# Shaping a nanobody against a DUF721 domain

A phenylalanine sits in a loop near the N-terminus of our target, a DUF721 domain-containing protein from a Gracilibacteria bacterium. Around it, helices and loops present a mixture of hydrophobic and charged side chains to the binder, a nanobody.

Target sequence: MKKLSIQDFNTNFRSNRDIETALAWNALKKYLEENNQSRVFASVKSIKVGEKNITISTKKSIINQELTMMKEGLIRSFEAAIKPLRDFKCEKIYFN

Starting nanobody: QVQLVESGGGLVQPGGSLRLSCAASGFTFSDYYMNWYRQVPGQGLEWVTSILSPDNIVYADSVKGRFTVSRDNPKSTVSLQMNSLKPEDTGVYYCMAGRRGNRDDRHWGQGTQVTVSS

Every structure and outcome here comes from computation, and no affinity has been measured. Residues are numbered sequentially along each chain, without an antibody numbering scheme.

Initially, the nanobody's framework covers the target's N-terminal stretch, including that phenylalanine, Phe13. CDR2 lies against the helix bearing target Ile19 and Leu23, while CDR3 reaches target Pro84 and Leu85. Each mutant is made from, and compared with, the best design so far, called the parent.

## 1. S50P

Basically, S50P pushes predicted binding far downward. Ser50 in CDR2 rests against target Ile19, whereas the proline mutant cannot be placed reliably. Proline lacks a backbone NH and restricts the chain, so it may distort this strand.

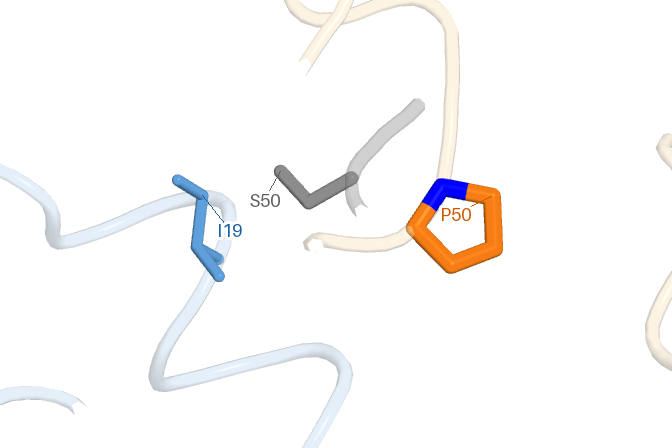
S50P laid onto the parent's pose near target Ile19, with the old side chain gray, the new one orange and target residues blue. Dashes in these pictures mark polar contacts in a single prediction; the text counts only contacts that most of the models share.

## 2. R100K

After R100K, the predicted affinity for the target is about the same. Arginine and lysine at this CDR3 position both merely graze target Pro84, so a swap that keeps the charge has little to disturb. The parent stays.

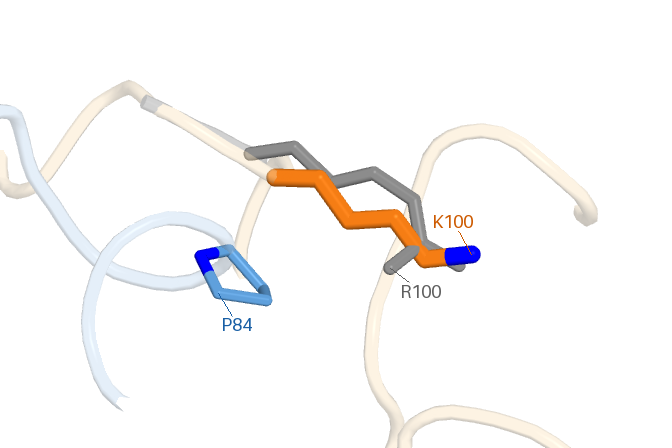
R100K beside target Pro84.

## 3. G101N/R103S

The binder is altered by G101N/R103S. Its modelled grip on the target is thereby tightened.

In CDR3, Gly101 hydrogen-bonds backbone to backbone with target Pro84 and Leu85; Asn101 keeps the Pro84 bond. Arg103 forms a salt bridge with target Glu51 but also lies near the positive Arg86, while Ser103 only brushes target Asn16 and Leu85. Framework Leu45 gains contact with target Asn12. Relief of charge repulsion may help, though neither mutation is tested alone. This mutant becomes the parent.

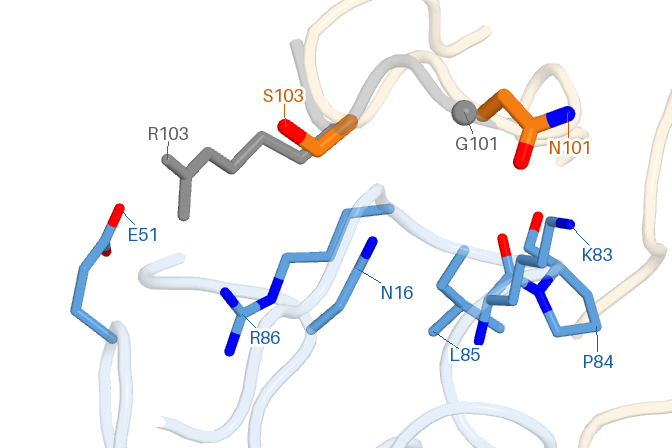
G101N/R103S among target Asn16, Glu51, Pro84, Leu85 and Arg86.

## 4. N35R/M96Q

Following N35R/M96Q, this binder is expected to bind much less tightly. In the parent, Asn35 of CDR1 skims target Ile19, and Met96 of CDR3 lies against target Phe13. The mutant has no dependable pose. A bulky charge and a polar amide could each suit these hydrophobic neighbors poorly.

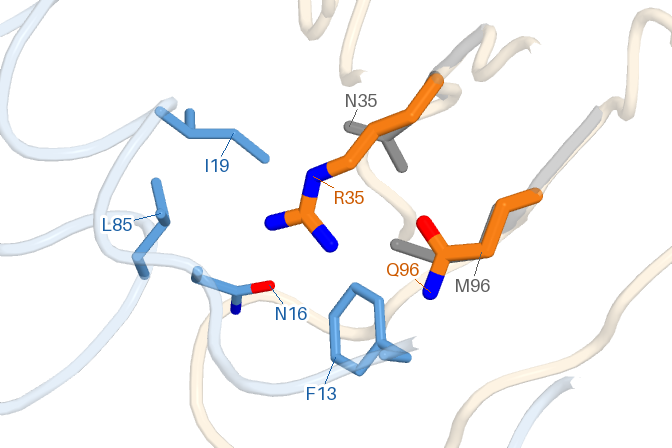
N35R/M96Q laid onto the parent's pose near target Phe13 and Ile19.

## 5. V58T/R106K

The binder with V58T/R106K is predicted to bind far less avidly than the parent. Val58 of CDR2 covers target Ala22 and Leu23, and Arg106 of CDR3 leans on target Phe13. No convincing complex emerges for the mutant. Threonine brings a hydroxyl to a nonpolar patch, and lysine lacks arginine's flat guanidinium group; either could matter.

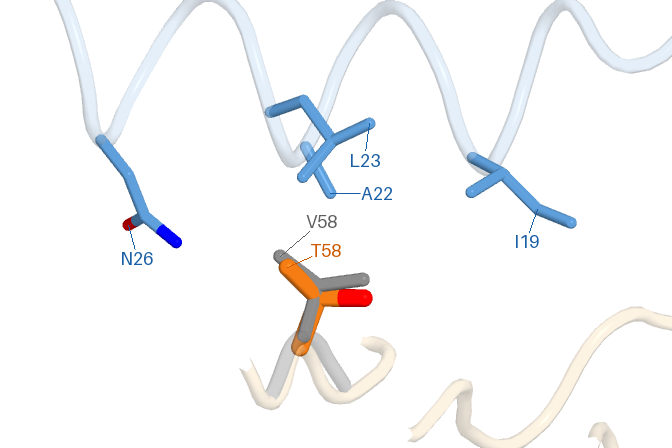
V58T near target Ile19, Ala22, Leu23 and Asn26.

## 6. S50T/L52P

Basically, S50T/L52P pushes computed binding steeply downward. Thr50 keeps serine's contact with target Ile19. Nearby in CDR2, Leu52 spans target Leu23, Pro84 and Leu85, but Pro52 reaches only Pro84.

The binder's Arg100 gains contacts, including a salt bridge with target Asp87, while Asn101 loses its backbone bond and the framework loses some packing. Reduced hydrophobic coverage at position 52 is a plausible cause, although the mutations are not separated.

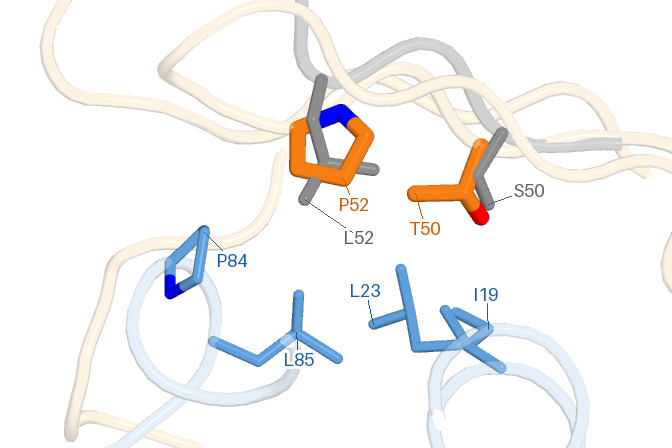
S50T/L52P facing target Ile19, Leu23, Pro84 and Leu85.

## 7. N101E/R106K

After N101E/R106K, the predicted affinity is lower. Lys106 still meets target Phe13, as arginine does. Glu101, however, loses asparagine's backbone bond to target Pro84 and sits loosely by Leu85 and the like-charged Asp87. The binder's Arg100 also approaches target Lys83. The lost bond and these charge pairings may all contribute.

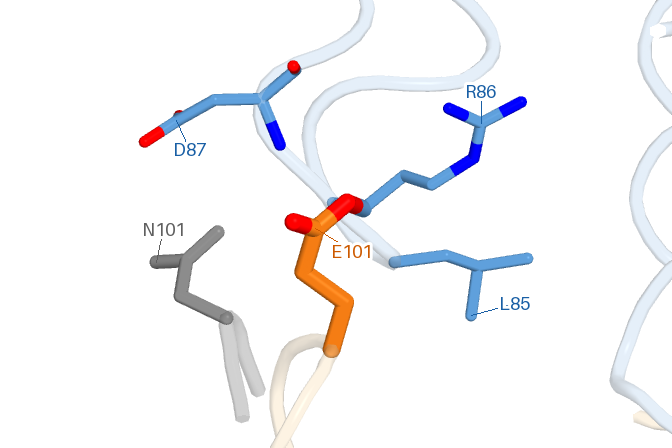
N101E near target Leu85, Arg86 and Asp87, with the parent laid onto the new pose.

## 8. L52V/M96L

The binder is altered by L52V/M96L. Its predicted grip is thereby greatly loosened.

Val52 retains leucine's partners, and Leu96 adds target Phe9 to methionine's contact with Phe13, so the local contacts do not explain the drop. Further away, framework Tyr94 and Gly111 lose hydrogen bonds to target Leu4 and Lys3, and Trp108 leaves target Phe13. New contacts with target Ile6 and Asn10 apparently fail to compensate.

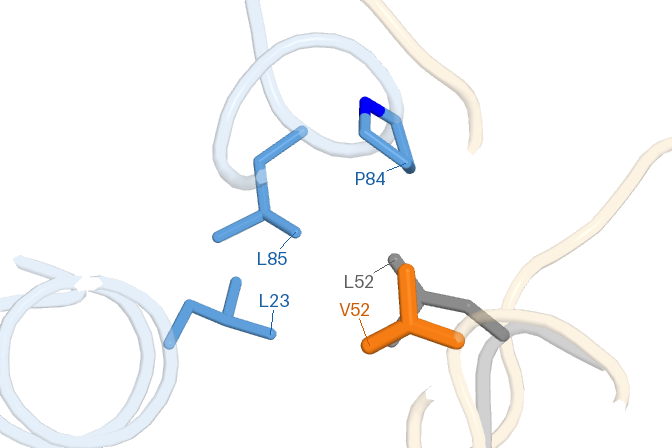
L52V beside target Leu23, Pro84 and Leu85.

## 9. V58M/S103D

Following V58M/S103D, the binder is modelled to hold the target far less tightly. No trustworthy pose remains. Methionine may be too long for Val58's place against target Ala22 and Leu23, while aspartate adds a charge where Ser103 makes only glancing contact. We cannot apportion the loss.

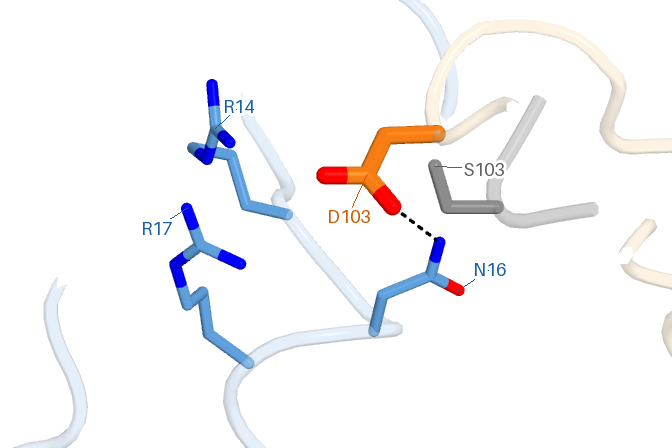
S103D near target Arg14, Asn16 and Arg17.

## 10. Y33I/L52Y

With Y33I/L52Y, predicted binding is much weaker than the parent's. Tyr33 in CDR1 hydrogen-bonds to target Asn16 and rests against Leu85; isoleucine's side chain cannot make that bond. Tyrosine at 52 brings a ring and a hydroxyl to leucine's hydrophobic patch. With the mutant's placement uncertain, the individual effects are unknown.

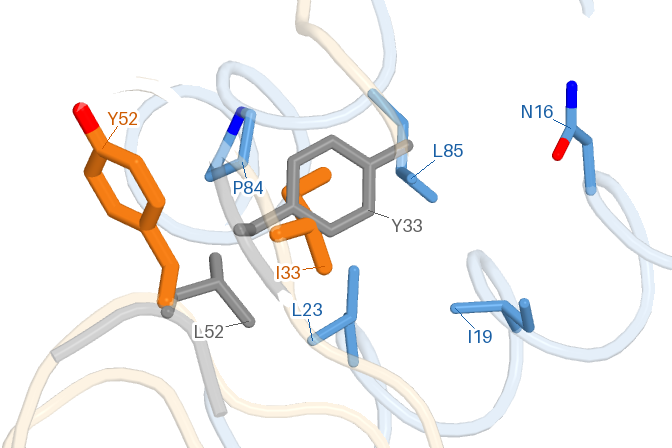
Y33I/L52Y around target Asn16, Ile19, Leu23, Pro84 and Leu85.

## 11. Y33W/N101V

Basically, Y33W/N101V sends expected binding sharply downward. The mutant finds no reliable pose. Tryptophan is aromatic but cannot reproduce the geometry of Tyr33's hydroxyl toward target Asn16. Branched valine might also disturb the backbone that bonds Asn101 to target Pro84.

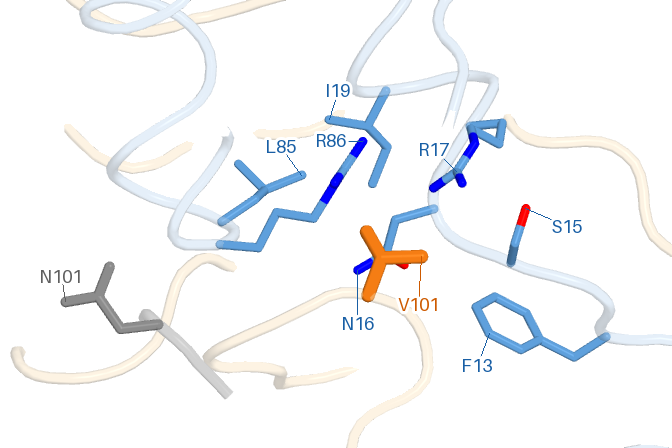
N101V laid onto the parent's pose near target Asn16, Leu85 and Arg86.

## 12. R106D

After R106D, the computed affinity is lower. Arg106 lies against target Phe13, whereas Asp106 makes no lasting contact. The pose shifts: framework Gln39, Pro41 and Leu45 lose contacts with target Met1 or Leu4, although Arg100 gains some around target Pro84. A short, negative side chain seems a poor partner for the aromatic ring.

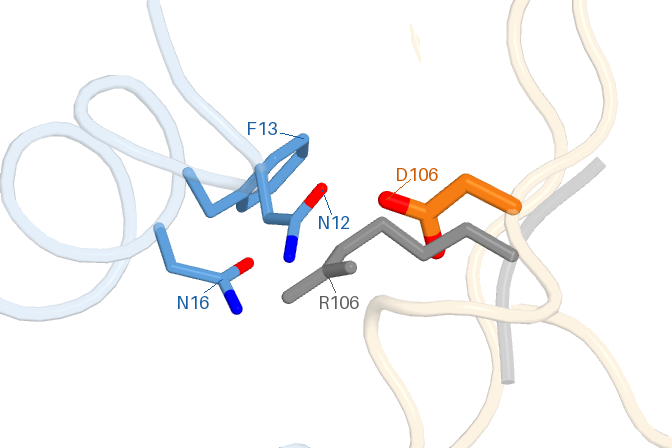
R106D near target Asn12, Phe13 and Asn16.

## 13. Y33H/V58F

The binder is altered by Y33H/V58F. Its modelled grip is thereby loosened considerably, and its position becomes uncertain. Histidine is shorter than Tyr33 and may fall short of target Asn16. Phenylalanine may crowd the helix where Val58 meets target Ala22 and Leu23.

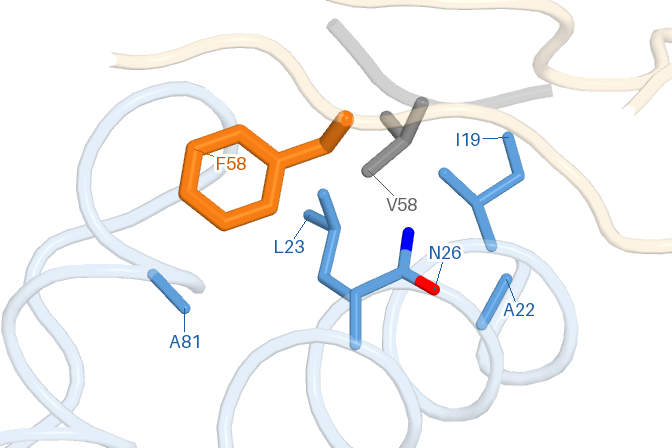
V58F near target Ala22, Leu23, Asn26 and Ala81.

## 14. L52F

Following L52F, this binder is predicted to bind the target more tightly. Phe52 keeps leucine's contacts with target Leu23, Pro84 and Leu85 and also reaches Ile19. The larger nonpolar ring probably fills this patch better.

CDR3 adjusts too. Arg100 now bonds to the backbone of target Lys83 and lies along Pro84 and Leu85, while Asn101 gives up its Pro84 bond. Framework Leu45 and Tyr94 lose packing against target Asn12 and Leu4, respectively. S50T/L52P produces similar rearrangements, which points to the ring itself as the benefit. This mutant becomes the parent.

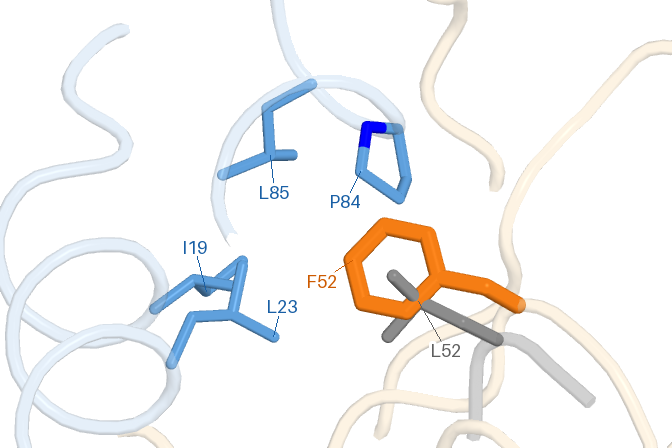
L52F against target Ile19, Leu23, Pro84 and Leu85.

## 15. D104W

The binder with D104W is expected to bind about as avidly as the parent. Asp104 in CDR3 forms a salt bridge with target Arg14, and Trp104 lies against that same arginine. One favorable interaction seems to replace another. The parent stays.

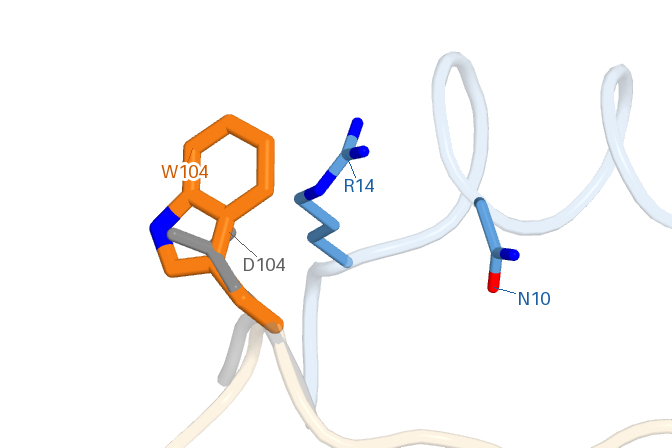
D104W near target Asn10 and Arg14.

## 16. R100S

Basically, R100S pushes predicted binding downward. In this parent, Arg100 bonds to the backbone of target Lys83, covers Pro84 and Leu85, and forms a salt bridge with Asp87. Ser100 offers only a hydrogen bond to Pro84's backbone, and the binder's Asp104 loses its salt bridge as well.

Length and positive charge probably both help here. The neutral R100K keeps both, though in a parent where this position is hardly engaged.

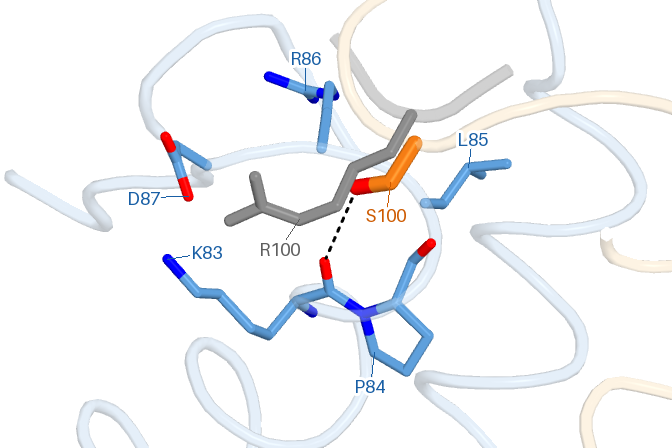
R100S beside target Lys83, Pro84, Leu85 and Asp87.

## 17. Y33F/N101T

After Y33F/N101T, the modelled affinity is much lower. Phe33 still touches target Leu85 but, lacking the hydroxyl, loses the bond to Asn16. Thr101 keeps the backbone bond that Asn101 now makes with target Leu85, yet loses its contact with Arg86 and its hydrogen bonds to Asp87. Binder Asp104 and Arg106 also lose polar contacts around target Arg14. Either mutation could drive the decline.

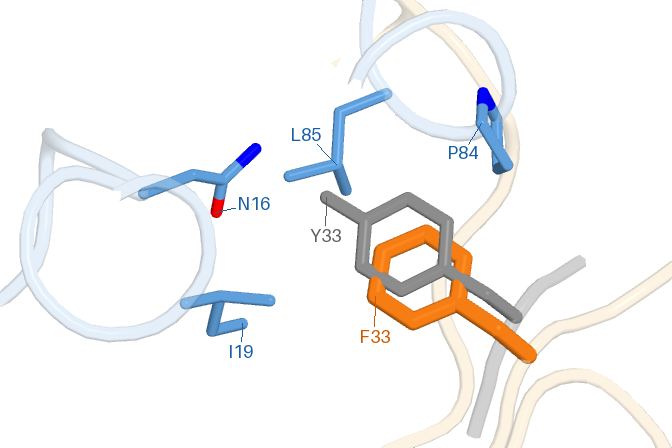
Y33F near target Asn16, Ile19, Pro84 and Leu85.

## 18. F52G/S103R

The binder is altered by F52G/S103R. Its predicted grip is thereby severely loosened, leaving no credible pose. Glycine removes the ring that spans target Ile19, Leu23, Pro84 and Leu85. Arginine restores a positive charge where Ser103 grazes target Arg14. A cavity and repulsion are both plausible costs.

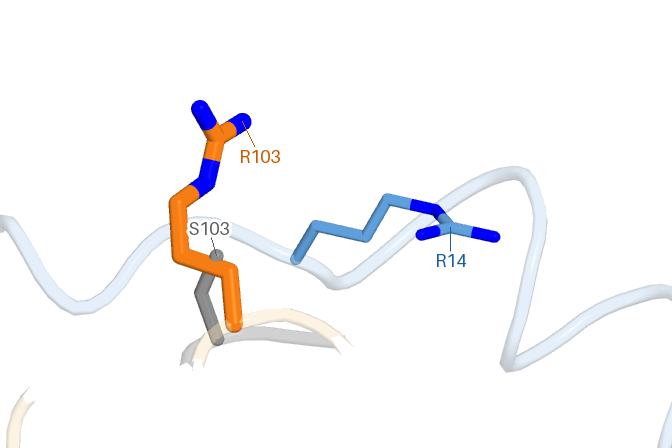
S103R laid onto the parent's pose near target Arg14.

## 19. Y33L

Following Y33L, this binder is expected to bind far less tightly, and it cannot be placed with any assurance. Leucine might still suit target Leu85, but its side chain cannot hydrogen-bond to Asn16. This single mutation shows that position 33 matters by itself. Together with the Ile, Trp, His and Phe double mutants, it suggests a need for tyrosine's precisely placed hydroxyl.

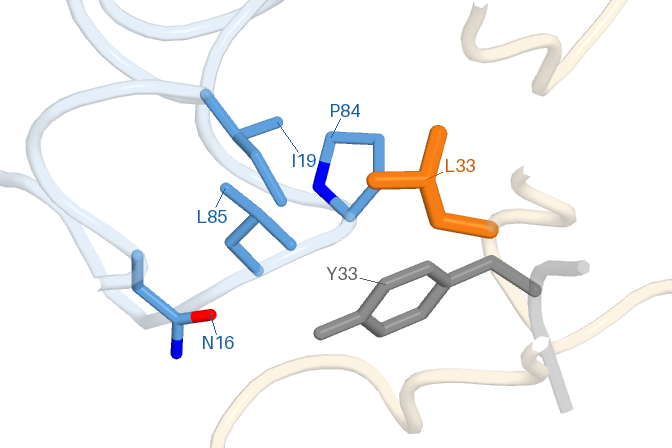
Y33L near target Asn16, Ile19, Pro84 and Leu85.

## What this target wants

The best design is mutant 14, carrying L52F/G101N/R103S. Its modelled interface is confident, and its predicted binding is far better than that of the starting nanobody.

Final nanobody: QVQLVESGGGLVQPGGSLRLSCAASGFTFSDYYMNWYRQVPGQGLEWVTSIFSPDNIVYADSVKGRFTVSRDNPKSTVSLQMNSLKPEDTGVYYCMAGRRNNSDDRHWGQGTQVTVSS

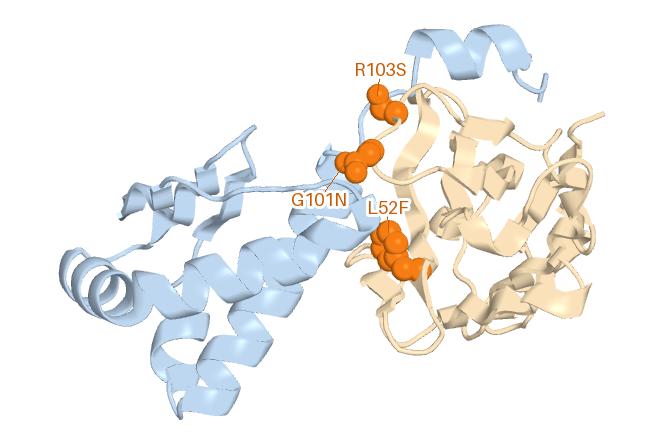
The final complex, with the target pale blue, the binder pale orange and side chains that differ from the start as orange spheres.

The predictions favor phenylalanine at binder position 52, covering target Ile19, Leu23, Pro84 and Leu85, and tyrosine at 33, linking target Asn16 and Leu85. Small Ser50 and compact, nonpolar Val58 fit the target's helix beside Trp47, although the evidence for valine comes only from double mutants.

In CDR3, they favor a long, positive Arg100 and a neutral, polar Asn101 toward target Asp87, a small Ser103, and Arg106 along target Phe13, Arg14 and Asn16. Position 104 accepts aspartate or tryptophan against target Arg14.

The framework carries the rest. Leu45 and Trp108 cover target Phe9 and Phe13, while Tyr94 and Gly111 hydrogen-bond to its N-terminal stretch. These residues are never mutated, so their importance is inferred from contacts.

The predictions argue against proline at 50, replacing Tyr33, shortening Arg100 to serine and placing an acid at 106. Less directly, they disfavor shrinking position 52, replacing Met96 and putting charges at 35, 101 or 103.